Nanobody design against a Bartonella HIT domain protein

The target is a HIT domain-containing protein from an unclassified Bartonella, and the site of interest mixes nonpolar and charged surfaces. Oily side chains from helices and loops lie among acids, bases and exposed backbone. A binder has to cover the nonpolar parts without leaving polar groups short of partners. All structures and binding effects described here are computed, and none is measured.

Target sequence: MNSQFSLDKRLENDTKLICSLKICDLRLLDDSRWPWLVLIPRIANVVELHMLDQTSQSAIFAEMMSVSQALHNIFPDAKINTGALGNIVRQLHIHIIARHENDVNWPGPVWGVAGKIAYDDEAAFTIMDKIKHALGKDVLN

Starting nanobody sequence: QVQLQESGGGLVQPGGSLRLSCAASGSDEVPSLMGWYRQPPGKQREWVATIWIQGGAFYADSVKGRFAISRDNAKNTVYLQMNDLKPEDTAVYYCNAISRNSRSWGQGTQVTVSS

Modelled complex:
Amino acid sequence: MNSQFSLDKRLENDTKLICSLKICDLRLLDDSRWPWLVLIPRIANVVELHMLDQTSQSAIFAEMMSVSQALHNIFPDAKINTGALGNIVRQLHIHIIARHENDVNWPGPVWGVAGKIAYDDEAAFTIMDKIKHALGKDVLN
Amino acid sequence: QVQLQESGGGLVQPGGSLRLSCAASGSDEVPSLMGWYRQPPGKQREWVATIWIQGGAFYADSVKGRFAISRDNAKNTVYLQMNDLKPEDTAVYYCNAISRNSRSWGQGTQVTVSS
């Protein structure tokens, strides 16, 4: 039995690591059309939130709240969307997205919207650094 | 298709200020992301600043603290207030906008910082 966490290749390819939190990694989805974060529990072989013990569920929820607050502080006019959708990538990952009523595809979800526009590297780094700073003491590295 | 028109460039002495404007037209959708890039003489185009419609503003390290980006969504216009200008800020400044599936670029406006 392998008990080590390994990030799904599709998540790795589509995202950039922002930081590690106590139980999750926080990553930026590389599509600049929305400030789009992905929170990934570092738990081996997990596909569903309800299958985790209550301690893990509570820890993940606390990190979802911290990330949502940091994102809202940075994007004060945002409507925060939160969701998990594992139909293609089965590894548990939680989307936290800063939306606005005039953004691309409003009021529809960001999933399945063609025409991805990747970040410029310096812009992505700057955004990720600001998010990391906003999370403060919660960041492990 | 979104059309972008920059204005406000010019010649300024070191330590001076300029305010660039960029108006977006040709679409009913407000761009979700607007920003500024610049191309110094003989160099590659580089990112300067970005602002999301959600209110977040971000800056390259070389301009942080001296430049301020803002947008007026009613006018589909982005601004770049440039203060404490230095000779190394000399460049053609390009406006950029992202809407739906495309990134649009303006024609550029020249900023020259020279004594």
């Amino acid at each position: 039995m392998n008990s080590q966490f390994s990030l799904d290749k599709r998540l790795e390819n589509d995202t950039k690591l922002i930081c590690s939190l106590k139980i999750c990694d926080l990553r930026l989805l590389d599509d600049s059309r929305w400030p789009w974060l992905v929170l990934i529990p570092r738990i081996a072989n997990v596909v569903e939130l309800h299958m985790l013990d209550q301690t893990s569920q509570s820890a993940i929820f606390a990190e979802m709240m911290s990330v949502s607050q940091a994102l809202h502080n940075i994007f004060p006019d945002a409507k925060i969307n939160t969701g998990a959708l594992g139909n293609i990538v089965r590894q548990l990952h939680i989307h936290i997205i800063a939306r606005h009523e005039n953004d691309v595809n409003w009021p529809g979800p960001v999933w399945g919207v063609a025409g991805k526009i990747a970040y410029d590297d310096e812009a992505a780094f700057t955004i990720m650094d600001k998010i990391k700073h906003a999370l403060g003491k919660d960041v492990l590295n | 298709q979104v059309q972008l028109q920059e204005s406000g460039g010019g010649l300024v002495q070191p330590g001076g200020s300029l305010r660039l404007s960029c108006a977006a037209s040709g679409s009913d959708e407000v761009p979700s992301l607007m920003g500024w890039y610049r191309q110094p003489p003989g160099k590659q185009r580089e990112w300067v600043a970005t602002i999301w419609i959600q209110g977040g503003a971000f800056y390259a390290d070389s301009v942080k603290g001296r430049f301020a980006i803002s947008r007026d969504n009613a006018k589909n216009t982005v601004y770049l207030q440039m203060n404490d200008l230095k000779p190394e800020d000399t460049a053609v400044y390009y406006c950029n906008a992202i809407s739906r599936n495309s990134r649009s670029w303006g024609q550029g406006t020249q900023v020259t910082v020279s004594s």

Numbering is sequential along each chain and follows no antibody scheme. In the starting model, the binder's CDR2 supplies much of the interface, with Trp52, Gln54 and Phe58 gathered around target Phe75. CDR1, CDR3 and the framework residues Tyr37 and Trp47 supply the rest. Each candidate is made from the best design so far and compared with it.

Gly56 to Lys, in the binder's CDR2, is predicted to disfavor binding to the target. Glycine only grazes target Ile74 and Phe75. Lysine rests against both, but brings its positive charge near target Lys130, and binder Gln54 loses its backbone hydrogen bond with target Asp77. Repulsion and a disturbed loop probably outweigh the added contact.

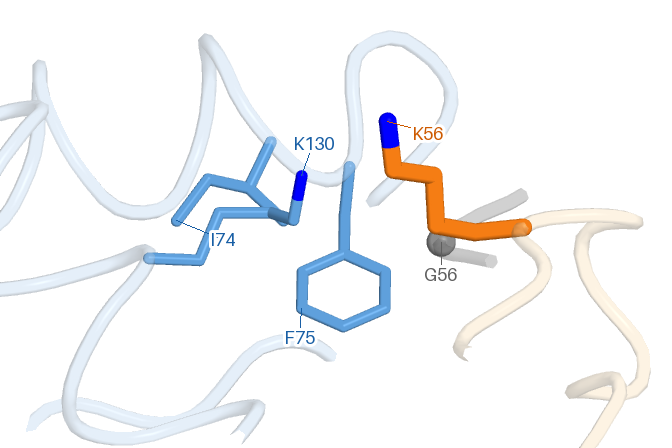
Gly56 to Lys near target Ile74, Phe75 and Lys130, with the old side chain in gray, the new one in orange and target residues in blue. Only one of the repeated predictions is pictured each time, with dashes for its possible hydrogen bonds; the description keeps to bonds found in a majority of the models.

The bottom line on Phe58 to His, also in CDR2, is poorer predicted binding. Phenylalanine spans target Ile74, Phe75, Thr126, Ile127 and Lys130, while histidine keeps only Ile127 and Lys130. The smaller, more polar ring seems a poor cover for this largely nonpolar patch.

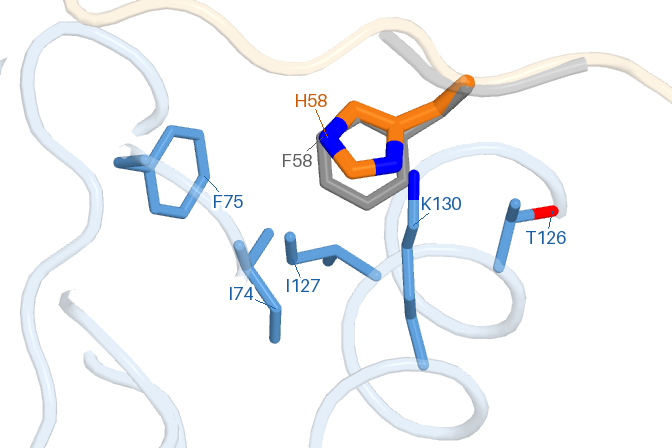
Phe58 to His with target Ile74, Phe75, Thr126, Ile127 and Lys130.

The Gln54 to Phe candidate is set against the best design so far, and its predicted binding is far inferior. This CDR2 glutamine nestles among target Pro35, Phe75, Ala78, Ala98, Arg99 and His100, and hydrogen bonds to the backbone of Asp77 and Ala98. With phenylalanine, the complex cannot be modelled reliably. A bulky ring with no hydrogen-bonding groups probably does not fit the space.

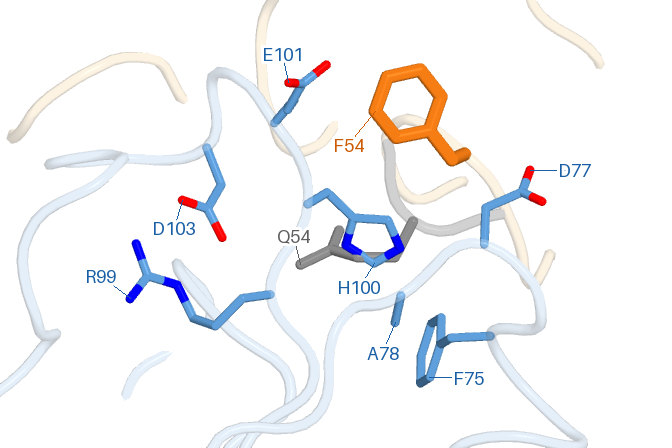
Gln54 to Phe with target Phe75, Asp77, Ala78, Arg99 and His100.

Predicted binding with Gln54 to Lys and Gly56 to Lys together worsens sharply. No dependable binding arrangement emerges, so the new contacts are unknown. Lys56 is already unfavorable alone, and the larger drop suggests that giving up the neutral amide at position 54 adds to the harm. The starting design stays in place.

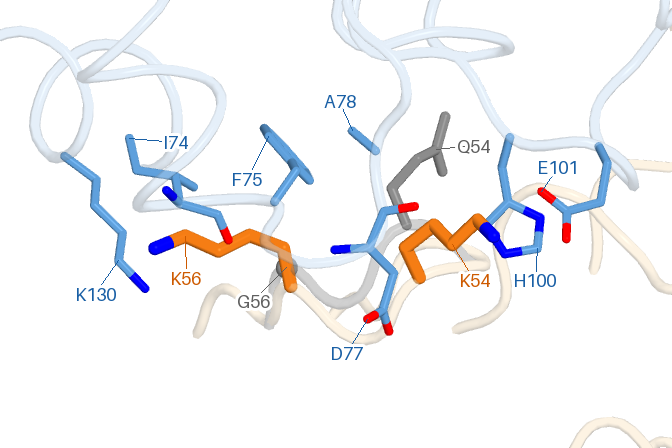
Gln54 to Lys and Gly56 to Lys, laid onto the earlier design's pose, with target Ile74, Phe75, Asp77, His100 and Lys130.

Asn101 to Lys, in CDR3, has a neutral predicted influence on binding. Asparagine hydrogen bonds to target Arg33 and touches Gly115, whereas lysine finds no lasting partner. Those contacts appear to be worth little, and the mutation is not kept.

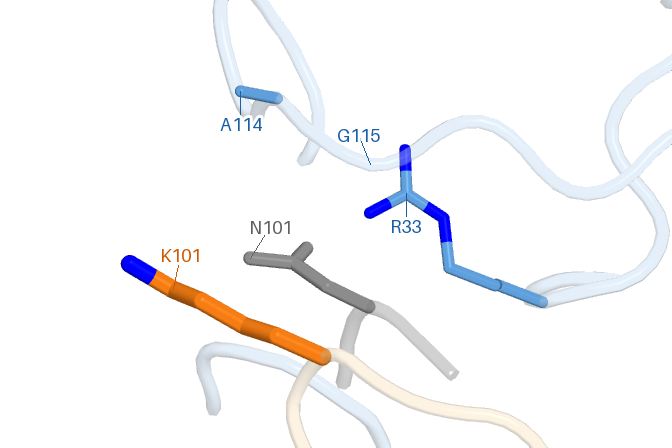
Asn101 to Lys with target Arg33, Ala114 and Gly115.

For Leu33 to Asp in CDR1, combined with Gly56 to Thr, the prediction is poorer binding. Binder position 33 only brushes target Ser32, before and after. Threonine meets target Ile74 and Phe75 and hydrogen bonds to the Ile74 backbone. However, binder Gln54 again loses its backbone bond with target Asp77, and binder Trp52 loses contact with target Tyr119 and its bond to target Ser32. A side chain at 56 may displace the loop, though the aspartate could share the blame.

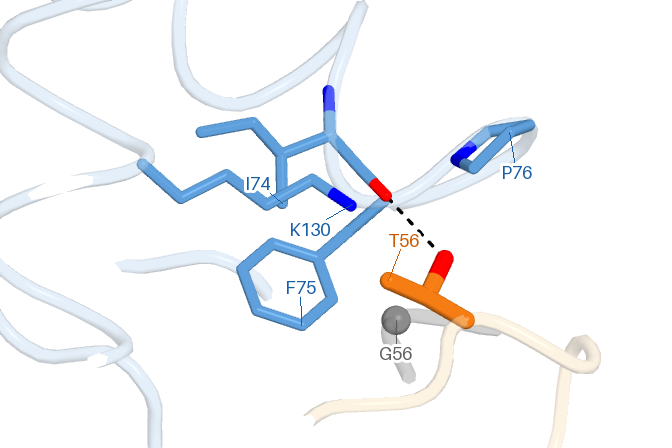
Gly56 to Thr with target Ile74, Phe75, Pro76 and Lys130.

Compared with the best design so far, Ile98 to Glu in CDR3 is computed to be far inferior. Isoleucine lies against target Ile117, and the glutamate candidate yields no trustworthy model of the complex. Putting a charge into a contact between hydrocarbon side chains is likely to be costly, because the carboxylate must shed water without gaining a partner.

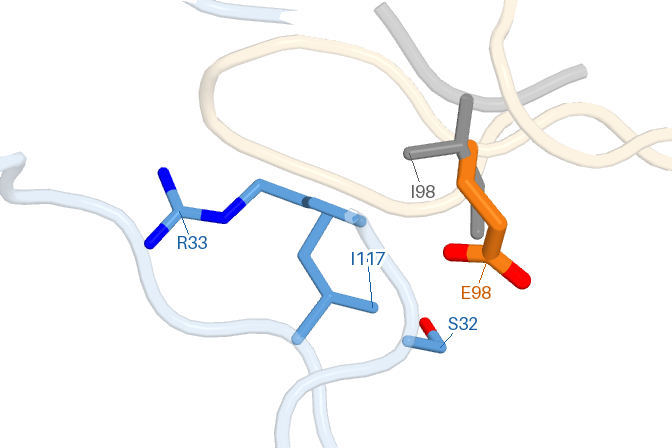
Ile98 to Glu with target Ser32, Arg33 and Ile117.

With Phe58 to Leu and Arg100 to Ile, modelled binding worsens greatly. Leucine keeps target Thr126 and Ile127 but lets go of Ile74, Phe75 and Lys130. In CDR3, arginine only skims target Arg33 and Val104, while isoleucine sits against Val104 and bonds to Arg33 through its backbone. The shrunken footprint at 58 is a plausible cause, but the two effects cannot be separated.

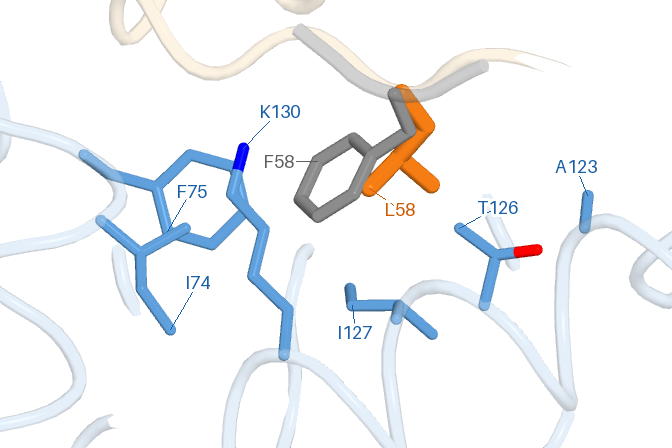
Phe58 to Leu with target Ile74, Phe75, Thr126, Ile127 and Lys130.

Trp52 to Phe, in CDR2, is predicted to favor binding. Tryptophan contacts target Pro35, Phe75 and Tyr119 and hydrogen bonds to the backbone of target Ser32. Phenylalanine gives up that bond, keeps the nonpolar contacts and adds target Ile127. The smaller ring seems to settle better into this hydrophobic cluster, and this candidate becomes the best design so far.

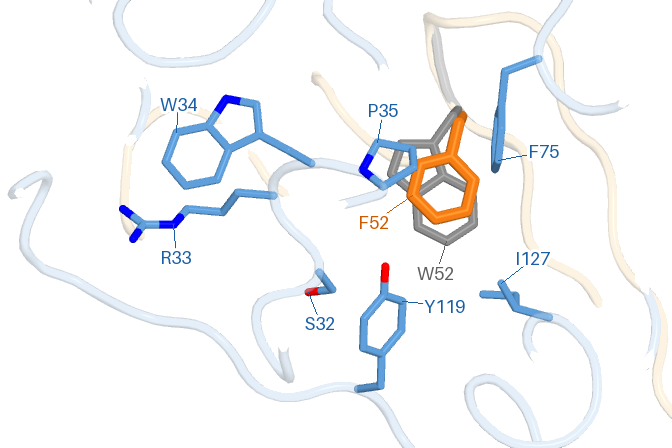
Trp52 to Phe with target Ser32, Pro35, Phe75, Tyr119 and Ile127.

The verdict on Ile53 to Leu with Phe58 to Trp is poorer computed binding. Leucine keeps the CDR2 contacts with target His100 and Asn102 and adds Asp103. Tryptophan hydrogen bonds to the backbone of target Ala123 and stays on Thr126 and Ile127, but leaves Ile74, Phe75 and Lys130. Binder Phe52 also loses its contact with target Ile127. The larger ring may disrupt the cluster, although neither mutation is tested alone.

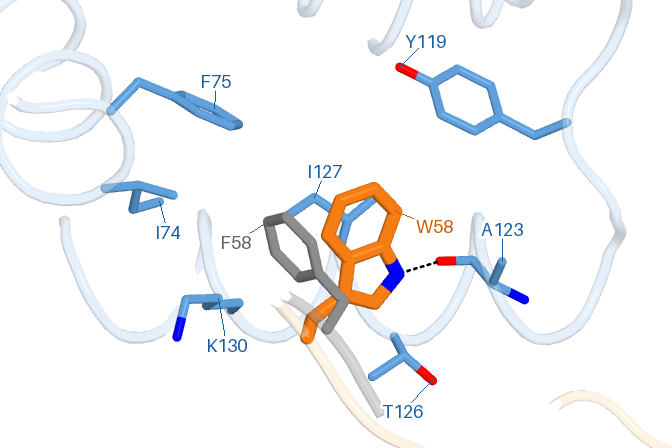
Phe58 to Trp with target Ile74, Phe75, Ala123, Thr126, Ile127 and Lys130.

The candidate carrying Gly56 to Val and Phe58 to Gln is set against the best design so far, and its predicted binding is inferior. Valine lies against target Ile74 and Phe75. Glutamine withdraws from them and from Lys130, hydrogen bonding to the backbone of target Ala123 instead. Binder Gln54 loses its backbone bond with target Asp77 and its contacts with Pro35 and Ala78. Either mutation could be responsible, since both echo earlier losses.

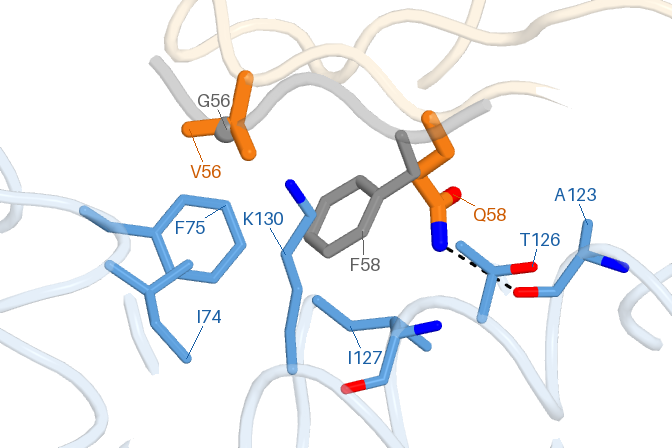
Phe58 to Gln and Gly56 to Val with target Ile74, Phe75, Ala123, Thr126, Ile127 and Lys130.

Predicted binding with Val30 to Pro in CDR1 and Ile98 to Val in CDR3 improves. Each new residue keeps its predecessor's partner, target Asn102 for proline and target Ile117 for valine. Binder Ser32 gains a bond to the backbone of target Arg33 and binder Arg100 settles against target Val104, while binder Asn101 loses its hold on target Arg33 and Gly115. The same shifts occur in the unfavorable Leu53 and Trp58 candidate, so they do not explain the gain. Proline may stiffen CDR1, but the credit belongs to the pair, and both are carried forward.

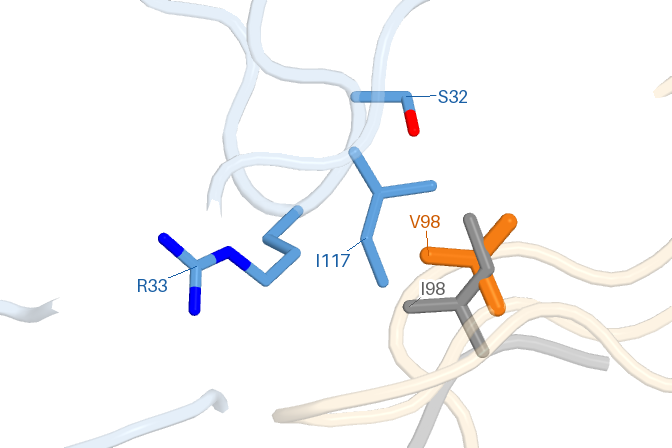
Ile98 to Val with target Ser32, Arg33 and Ile117.

Gly56 to Ala together with Asn101 to Tyr has a neutral influence on modelled binding. Alanine adds contact with target Ile74 and Phe75, while binder Gln54 loses its backbone bond with target Asp77 and its contacts with Ala78 and Arg99. Position 101 is peripheral both as asparagine and as tyrosine, which only grazes target Ile117. The gains and losses may cancel, and neither mutation is kept.

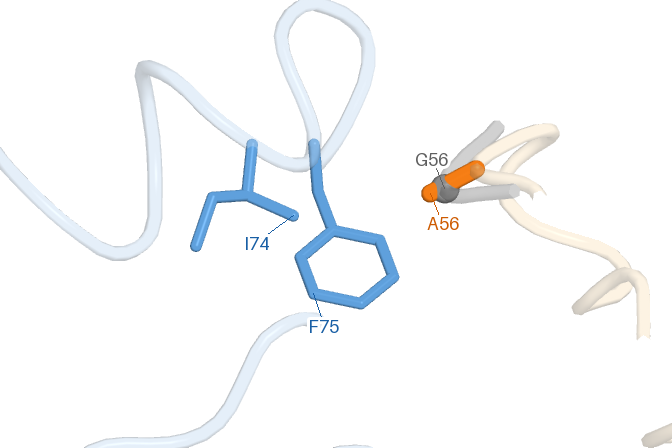
Gly56 to Ala with target Ile74 and Phe75.

The bottom line on Thr50 to Glu, in CDR2, is much poorer predicted binding. Threonine makes slight contact with target Ala123, and glutamate only skirts Thr126 and Lys130, forming no salt bridge. Binder Ser32 slips off target Arg33, binder Ile53 leaves target Asn102, and binder Gln54 loses its backbone bond with target Asp77. A longer, charged side chain here appears to unsettle the wider interface.

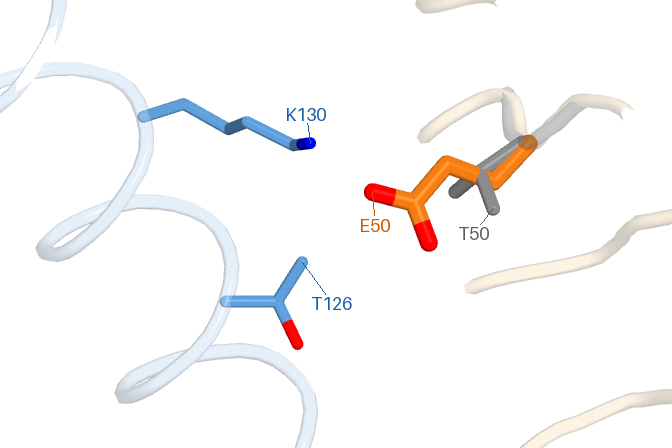
Thr50 to Glu, with the old binder laid onto the new pose, beside target Thr126 and Lys130.

Ser32 to Ala with Leu33 to His, both in the binder's CDR1, is computed to be superior to the best design so far. Alanine stays against target Arg33, though without serine's hydrogen bond to that backbone. Where leucine only brushes target Ser32, histidine rests against it and hydrogen bonds to its backbone and side chain. Binder Phe58 loses contact with target Thr126. The histidine's polar contacts are a likely source of the gain, but it is not tested alone, and both mutations are kept.

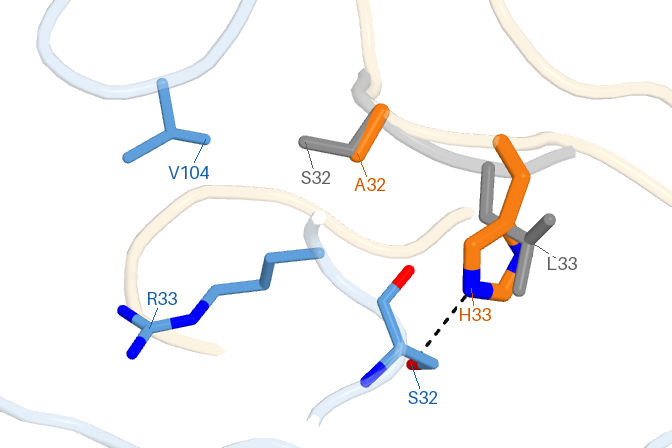
Ser32 to Ala and Leu33 to His with target Ser32, Arg33 and Val104.

This last candidate is the best overall, combining Val30 to Pro, Ser32 to Ala, Leu33 to His, Trp52 to Phe and Ile98 to Val. Its interface is modelled with confidence, and its predicted binding is far better than that of the starting design.

Final nanobody sequence: QVQLQESGGGLVQPGGSLRLSCAASGSDEPPAHMGWYRQPPGKQREWVATIFIQGGAFYADSVKGRFAISRDNAKNTVYLQMNDLKPEDTAVYYCNAVSRNSRSWGQGTQVTVSS

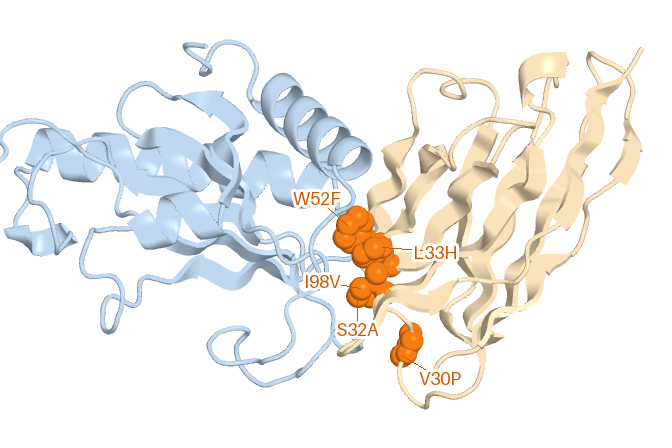
The whole final complex, with the target in pale blue, the binder in pale orange and the side chains that differ from the start as orange spheres.

For this target, the predictions favor phenylalanine at binder positions 52 and 58, covering the nonpolar surface around target Phe75 and Ile127, and glutamine at 54, where it hydrogen bonds to target backbone. Position 98 suits a branched hydrocarbon such as valine against target Ile117. CDR1 fares best with Pro30, Ala32 and His33, the last pairing with target Ser32. Framework Tyr37 and Trp47, never varied, cover target Asp120 and the adjoining helix, while binder position 101 seems tolerant.

The predictions argue against glutamate at binder positions 50 and 98, against lysine at 56 near target Lys130, and against the replacements tried at 54 and 58. Glycine is the safest choice at 56: alanine appears tolerable, but every side chain reliably modelled there coincides with loss of the backbone bond between binder Gln54 and target Asp77.